Fitting a nanobody to a helix-and-loop site

How does a binder cover a nonpolar patch while satisfying the backbone groups and charged side chains around it? That is the problem posed by this site on a double-stranded DNA-binding domain containing protein from Metakinetoplastina. Every structure and binding effect described here is computed, not measured.

Target sequence: MSRVPISEEQAQQMLMKQQAQQDRVDAMNEQREGLLRAFVTAEGRERLKRIEQVKVERAQAVESYIIQSVRQGKLQPPVTDETVREILSQLASQGVEAKSSITFARKRMDDDW

Starting nanobody: QWQLVESGGGLVQAGGSLRLSCTASGFTLSDYIAGWYRQTAGNEREWVALILPGGMPFYADSVKGRFTISRDNAKNTVYLQMNSLKPEDTAVYYCTAYDTEASDPNLIQYWGQGTPVTVSS

Co-folded model of the target and the binder:
């Protein structure tokens, strides 16, 4: 089976589109890193990095929560390590509360855990 | 002696503009994250804008698109250009500088004395 050749013009267009997308991704990552450096102390960021090594989704959730909360005025920078720890506790309680609502609906099936 | 001195506050009509300035003495402002907070009567201070040592700016959602933070390293000064002002922007505006890269658990943060801004309807 042979593939239809991509024209030089099509190949050039695909390359430019891929480069533009990579540039946008790089810019977004740089902005996120900059926001965390602006908003969170070195010790707080170290805690987030340790969590990222184990549960990347949880670290990203905490980071997104901090960024959004600061932007909304609900949290004031600089965010200390103690505050990062408090946020982790609050997000765990919200997850526990959400699971408790779900678990409460399914309690009789798996209560022994 | 380390200090931050704000200027440029005052009374302005809704829809108008003001430019706040904050000049550092006793330290090099470009080594720090610089920014602006504001406080309305009976409320806690609210973050408004920050600018990194490298010049990357960040804004609270309530001011994005209307306010611009910038700095002039030669003058050791940070600015807040406030456009399309609204009555809810009425507050005392505080300049601040801090460094989140220090490993010292006691964060060193410098504050100005504040400059009042009143936006009349």

Numbering is sequential along each chain, with no antibody scheme. Initially, binder Trp47 and Leu50 cover target Phe39 and Pro77, while the binder's CDR3 loop meets target Arg37 to Arg45 and Pro78. Each candidate carries mutations in the binder and is compared with the reference, the best design so far.

The predicted consequence of p.Leu52Tyr is weakened binding. In CDR2, Leu52 rests against target Gly34 and Ala38, whereas the tyrosine candidate has no reliably modelled pose. A large ring may fit poorly so close to the helix. Leucine stays.

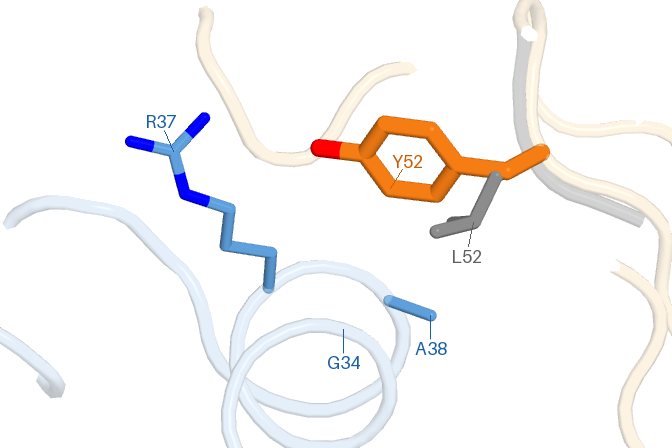
Position 52 in p.Leu52Tyr, with the old side chain gray, the new one orange, and target Gly34, Arg37 and Ala38 blue. Here and below, any dashes link polar atoms that lie close in one sampled model; the text follows the consensus of the predictions, so the two can differ.

In the computational screen, p.Leu50Asp with p.Tyr98Arg is predicted to weaken binding greatly. Leu50 in CDR2 touches target Phe39 and Pro77; Tyr98 in CDR3 lies against target Pro78 and hydrogen-bonds to the Ala38 backbone. The candidate cannot be placed with confidence and is dropped. Burying charges is plausibly costly, but neither mutation can be singled out.

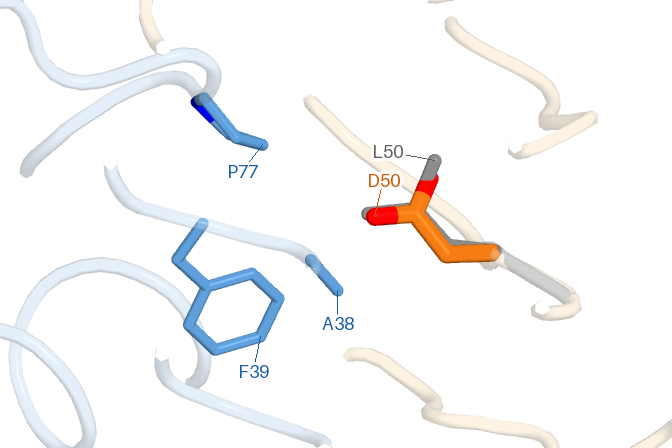
The p.Leu50Asp mutation beside target Ala38, Phe39 and Pro77.

The prediction flags p.Leu50Tyr for a possible affinity loss. Leucine's packing with target Phe39 and Pro77 gives way to an uncertain pose, perhaps because the space suits a smaller, wholly nonpolar group. The reference stands.

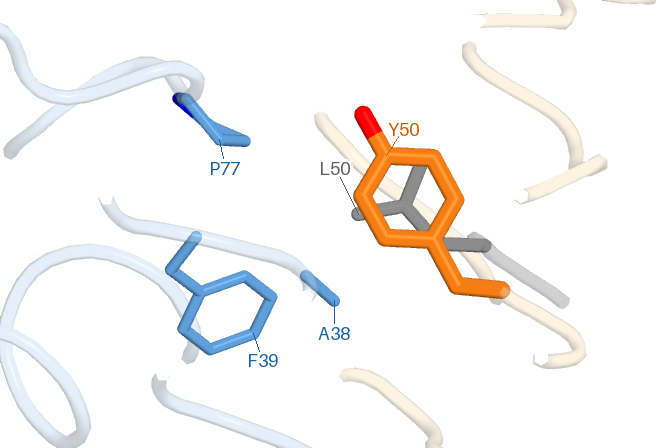
The p.Leu50Tyr mutation beside target Ala38, Phe39 and Pro77.

The modelled complex bearing p.Leu50Trp and p.Phe58Arg is likely far looser than the reference. Besides enlarging residue 50, this pair removes the CDR2 ring that covers target Gly34, Leu35 and Ala38. No dependable pose emerges; crowding and lost nonpolar contact could both contribute. Neither mutation is kept.

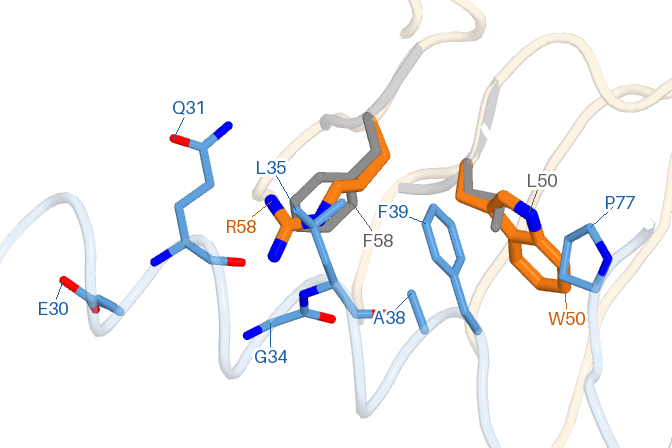
Mutations p.Leu50Trp and p.Phe58Arg with target Gly34, Leu35, Ala38, Phe39 and Pro77.

The computed consequence of p.Leu50Lys is roughly preserved binding. The nanobody sits differently, however: residue 50 leaves target Phe39 and Pro77 and forms salt bridges with target Asp23 and Asp26. This is therefore no evidence that the original patch accepts a charge. Leu50 is retained.

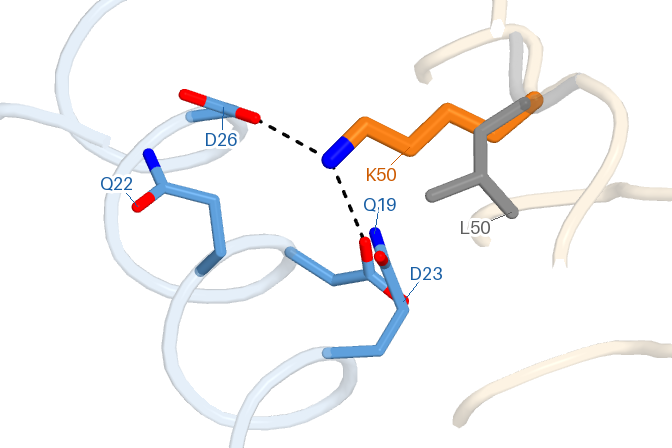
The p.Leu50Lys mutation with target Gln19, Gln22, Asp23 and Asp26.

In the screen, p.Thr100Leu is predicted to weaken binding. Thr100 in CDR3 hydrogen-bonds to the target's Arg37 backbone, nestles against Val40 and Thr41, and pairs backbone to backbone with Ala42. Leucine's side chain cannot hydrogen-bond, which may explain why its candidate finds no convincing pose. Threonine stays.

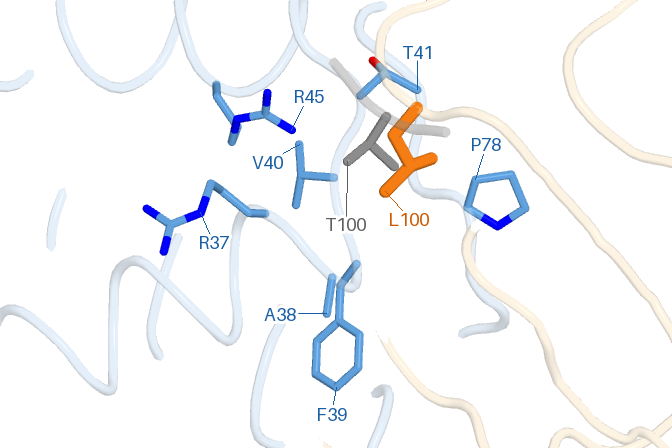
The p.Thr100Leu mutation among target Arg37, Ala38, Val40 and Thr41.

The calculation flags p.Tyr98Phe for a possible affinity gain. The ring keeps its contact with target Pro78 but gives up the hydrogen bond to the Ala38 backbone. Meanwhile, binder Asp104 gains packing and a hydrogen bond with target Thr41, despite approaching the like-charged Glu43. Removing the hydroxyl may let CDR3 settle more favorably. This candidate becomes the reference.

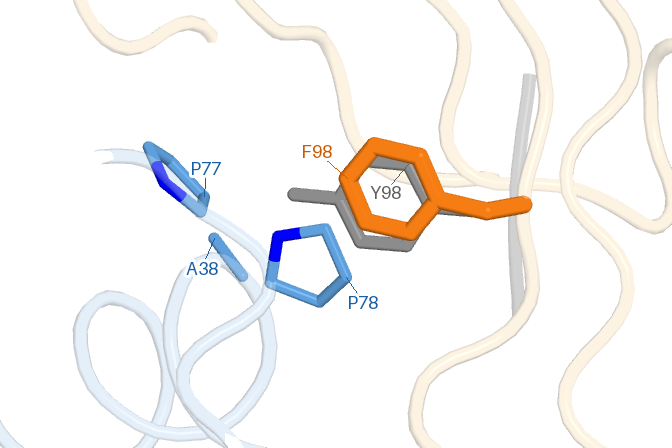
The p.Tyr98Phe mutation near target Ala38, Pro77 and Pro78.

With p.Ile33Val and p.Ala102Gly, the modelled complex is likely looser than the reference. Ile33 in CDR1 sits against target Ala38, while the shorter valine only grazes Arg37 and Ala38. Residue 102 skims target Ala42 either way, but binder Asp104 loses its hold on Thr41. Reduced packing or a floppier CDR3 could be responsible, and the pair is discarded.

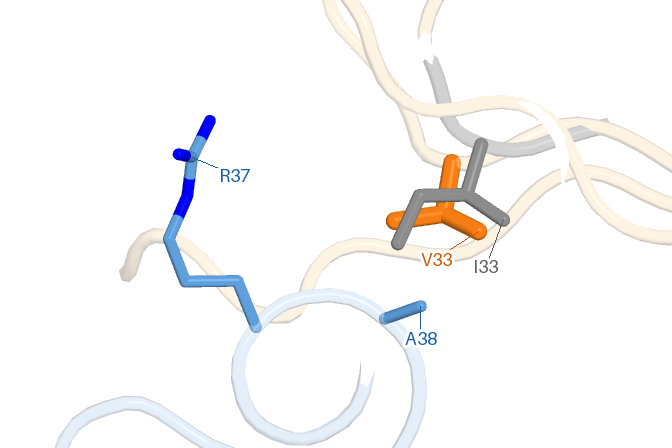
The p.Ile33Val mutation beside target Arg37 and Ala38.

The expected consequence of p.Met56Ile is weakened binding. Neither side chain at this CDR2 position touches the target consistently, although binder Phe58 loses contact with target Gly34. The effect seems indirect, and the reference is unchanged.

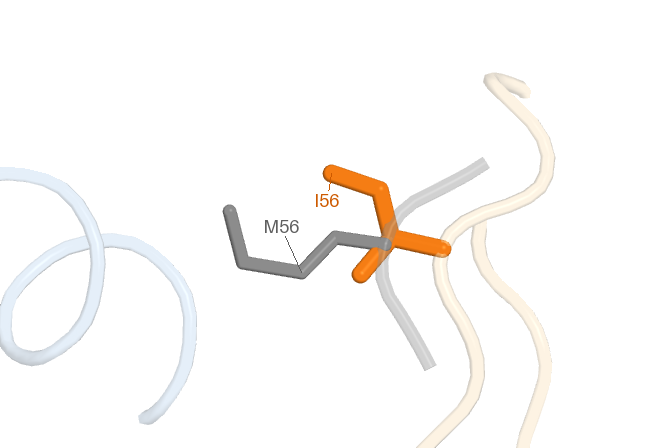
The p.Met56Ile mutation, with no target residue close enough to draw.

Together, p.Thr100Ile and p.Asp104Tyr are predicted to weaken binding sharply. In the reference, Asp104 in CDR3 hydrogen-bonds to target Thr41 and the Asp81 backbone, and lies against Glu43 and Thr80. Exchanging two small polar side chains for bulkier ones leaves no trustworthy pose, possibly because their hydrogen bonds anchor the loop. Both mutations are dropped.

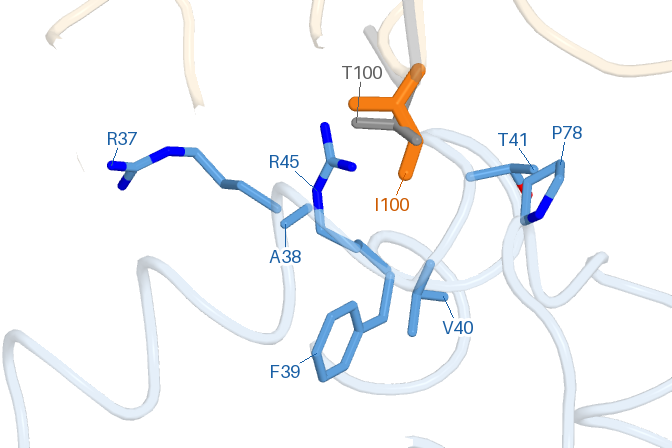
The p.Thr100Ile mutation among target Arg37, Ala38, Phe39, Val40 and Thr41.

The computed flag on p.Asp104Asn is a possible affinity loss. Asparagine is nearly the same size as aspartate, yet holds none of its contacts with target Thr41, Glu43, Thr80 or Asp81. The carboxylate's ability to accept hydrogen bonds apparently outweighs any repulsion from Glu43. Aspartate stays.

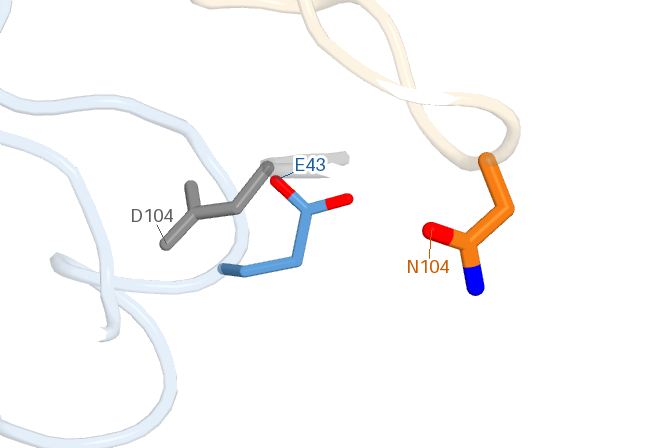
The p.Asp104Asn mutation with target Glu43.

The modelled complex bearing p.Thr100Ile alone is likely much looser than the reference. Isoleucine branches like threonine but is larger and lacks the hydroxyl that can bond to the target's Arg37 backbone. The pose is again uncertain, so this mutation suffices for a large predicted loss even with binder Asp104 present. It is set aside.

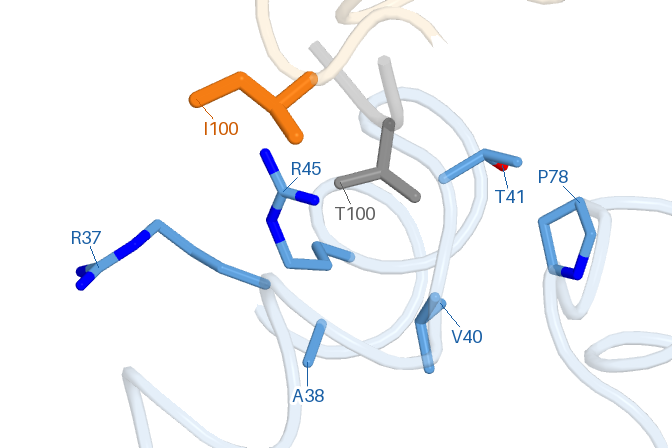
The p.Thr100Ile mutation with target Arg37, Val40, Thr41, Arg45 and Pro78.

The predicted consequence of p.Ser103Gly with p.Asp104Ile is weakened binding. Residue 103 loses its glancing contact with target Glu43, and Ile104 merely brushes that glutamate, with no hydrogen bonds to Thr41 or Asp81. This fits a preference for aspartate, though glycine may contribute too. Neither is carried forward.

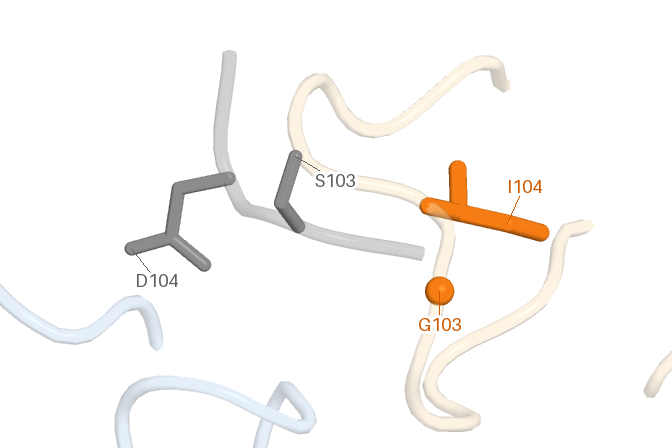
Mutations p.Ser103Gly and p.Asp104Ile, with no target residue close enough to draw.

In the screen, p.Phe98Tyr with p.Thr100Trp is predicted to weaken binding greatly. Residue 98 loses steady contact with target Pro78, and Trp100 only skims Arg37, Ala42 and Arg45, where threonine makes hydrogen bonds. Binder Glu101 loses its salt bridge to target Arg45, and binder Asp104 leaves Thr41. The pair seems to unseat CDR3 and is rejected.

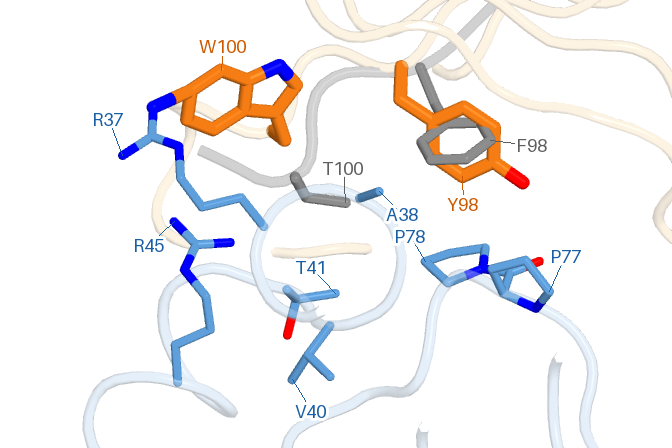
Mutations p.Phe98Tyr and p.Thr100Trp near target Arg37, Ala38, Arg45 and Pro78.

The prediction flags p.Thr100Asn with p.Pro105Ser for a possible affinity gain. Asn100 keeps the hydrogen bonds to the target backbone at Arg37 and Ala42 and adds others at Ala38 and Val40, though the bond to Arg45 goes. Ser105 lacks proline's faint contact with target Glu43, while binder Asp104 trades packing against Thr41 for a backbone hydrogen bond to Glu43. An amide, both donor and acceptor, plausibly suits this exposed backbone, but removing proline may also help the loop adjust. Both mutations enter the reference.

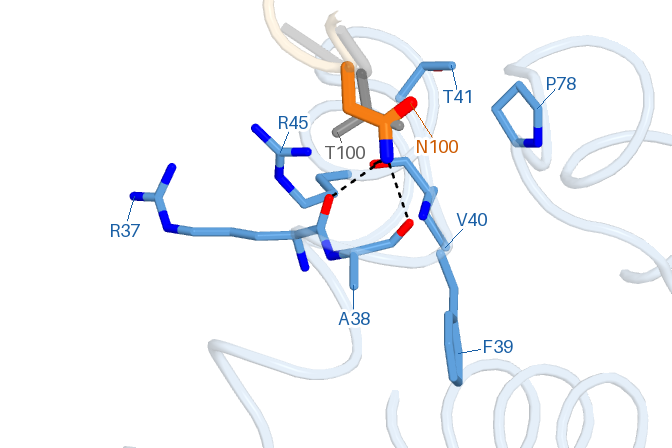
The p.Thr100Asn mutation among target Arg37, Ala38, Val40 and Thr41.

The modelled complex bearing p.Ser103Arg is likely about as tight as the reference. Arginine turns a marginal contact with target Glu43 into a salt bridge, and binder Asp104 regains packing against Thr41. The cost of desolvating and ordering a long, charged side chain may cancel the benefit. Serine stays.

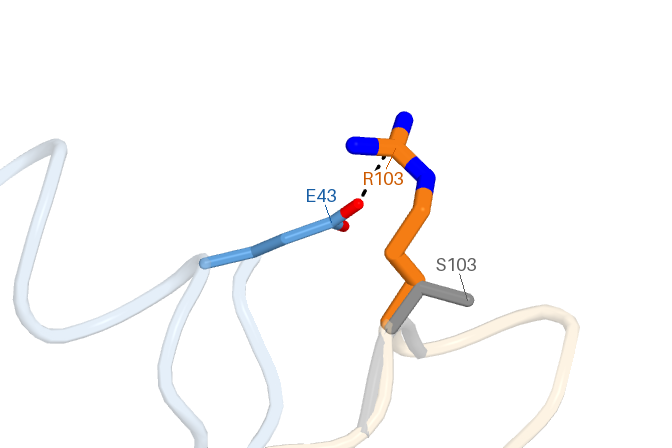
The p.Ser103Arg mutation beside target Glu43.

The computed consequence of p.Leu52Asp with p.Met56Ile is strengthened binding. Leu52's packing against target Ala38 and Met56's light touch on Gly34 disappear, and neither replacement makes steady contact. Binder Asp104 does regain packing against Thr41, but the contacts do not really explain the gain. The earlier predicted loss with p.Met56Ile alone comes from a different reference, so the credit stays with the pair, which is kept.

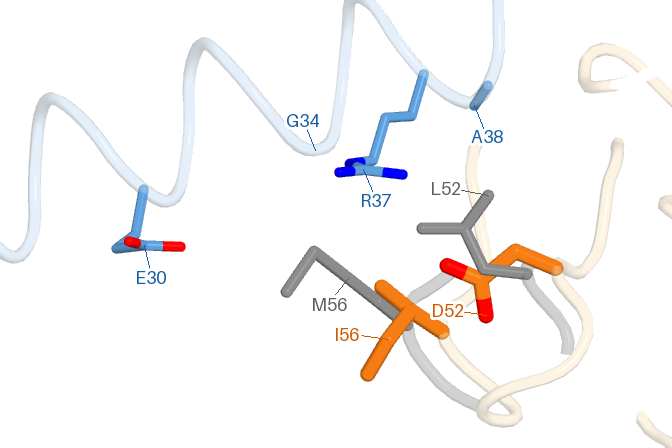
Mutations p.Leu52Asp and p.Met56Ile with target Glu30, Gly34, Arg37 and Ala38.

The best design overall carries p.Leu52Asp, p.Met56Ile, p.Tyr98Phe, p.Thr100Asn and p.Pro105Ser. Its interface is confidently modelled, and it is predicted to bind far better than the starting nanobody.

Final sequence: QWQLVESGGGLVQAGGSLRLSCTASGFTLSDYIAGWYRQTAGNEREWVALIDPGGIPFYADSVKGRFTISRDNAKNTVYLQMNSLKPEDTAVYYCTAFDNEASDSNLIQYWGQGTPVTVSS

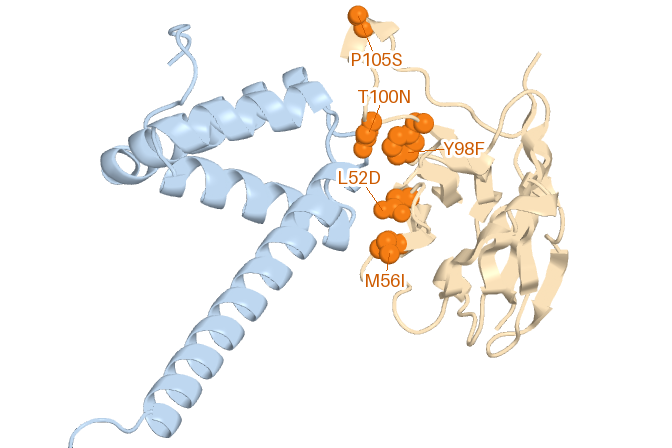
The whole final complex, with the target pale blue, the binder pale orange, and side chains that differ from the start as orange spheres.

Against this target, the predictions favor a snug nonpolar center: binder Trp47 and Leu50 over target Phe39 and Pro77, Ile33 and Phe58 against target Ala38, and Phe98 and Leu107 on target Pro78. Framework residues Tyr37 and Asp61 add hydrogen bonds to the target backbone at Pro77 and Arg71, respectively. Beside this center, the predictions favor polar CDR3 side chains: a compact hydrogen-bonding residue at 100, aspartate at 104 for target Thr41 and Asp81, and Glu101 opposite target Arg45. Binder Asn100 with Ser105, and Asp52 with Ile56, are favored as pairs.

The predictions disfavor large aromatic rings at binder positions 50 and 52, bulky hydrophobic residues at 100, replacement of Asp104, and the tested combinations that put charge into the nonpolar center. An extra salt bridge to target Glu43 brings no clear predicted gain.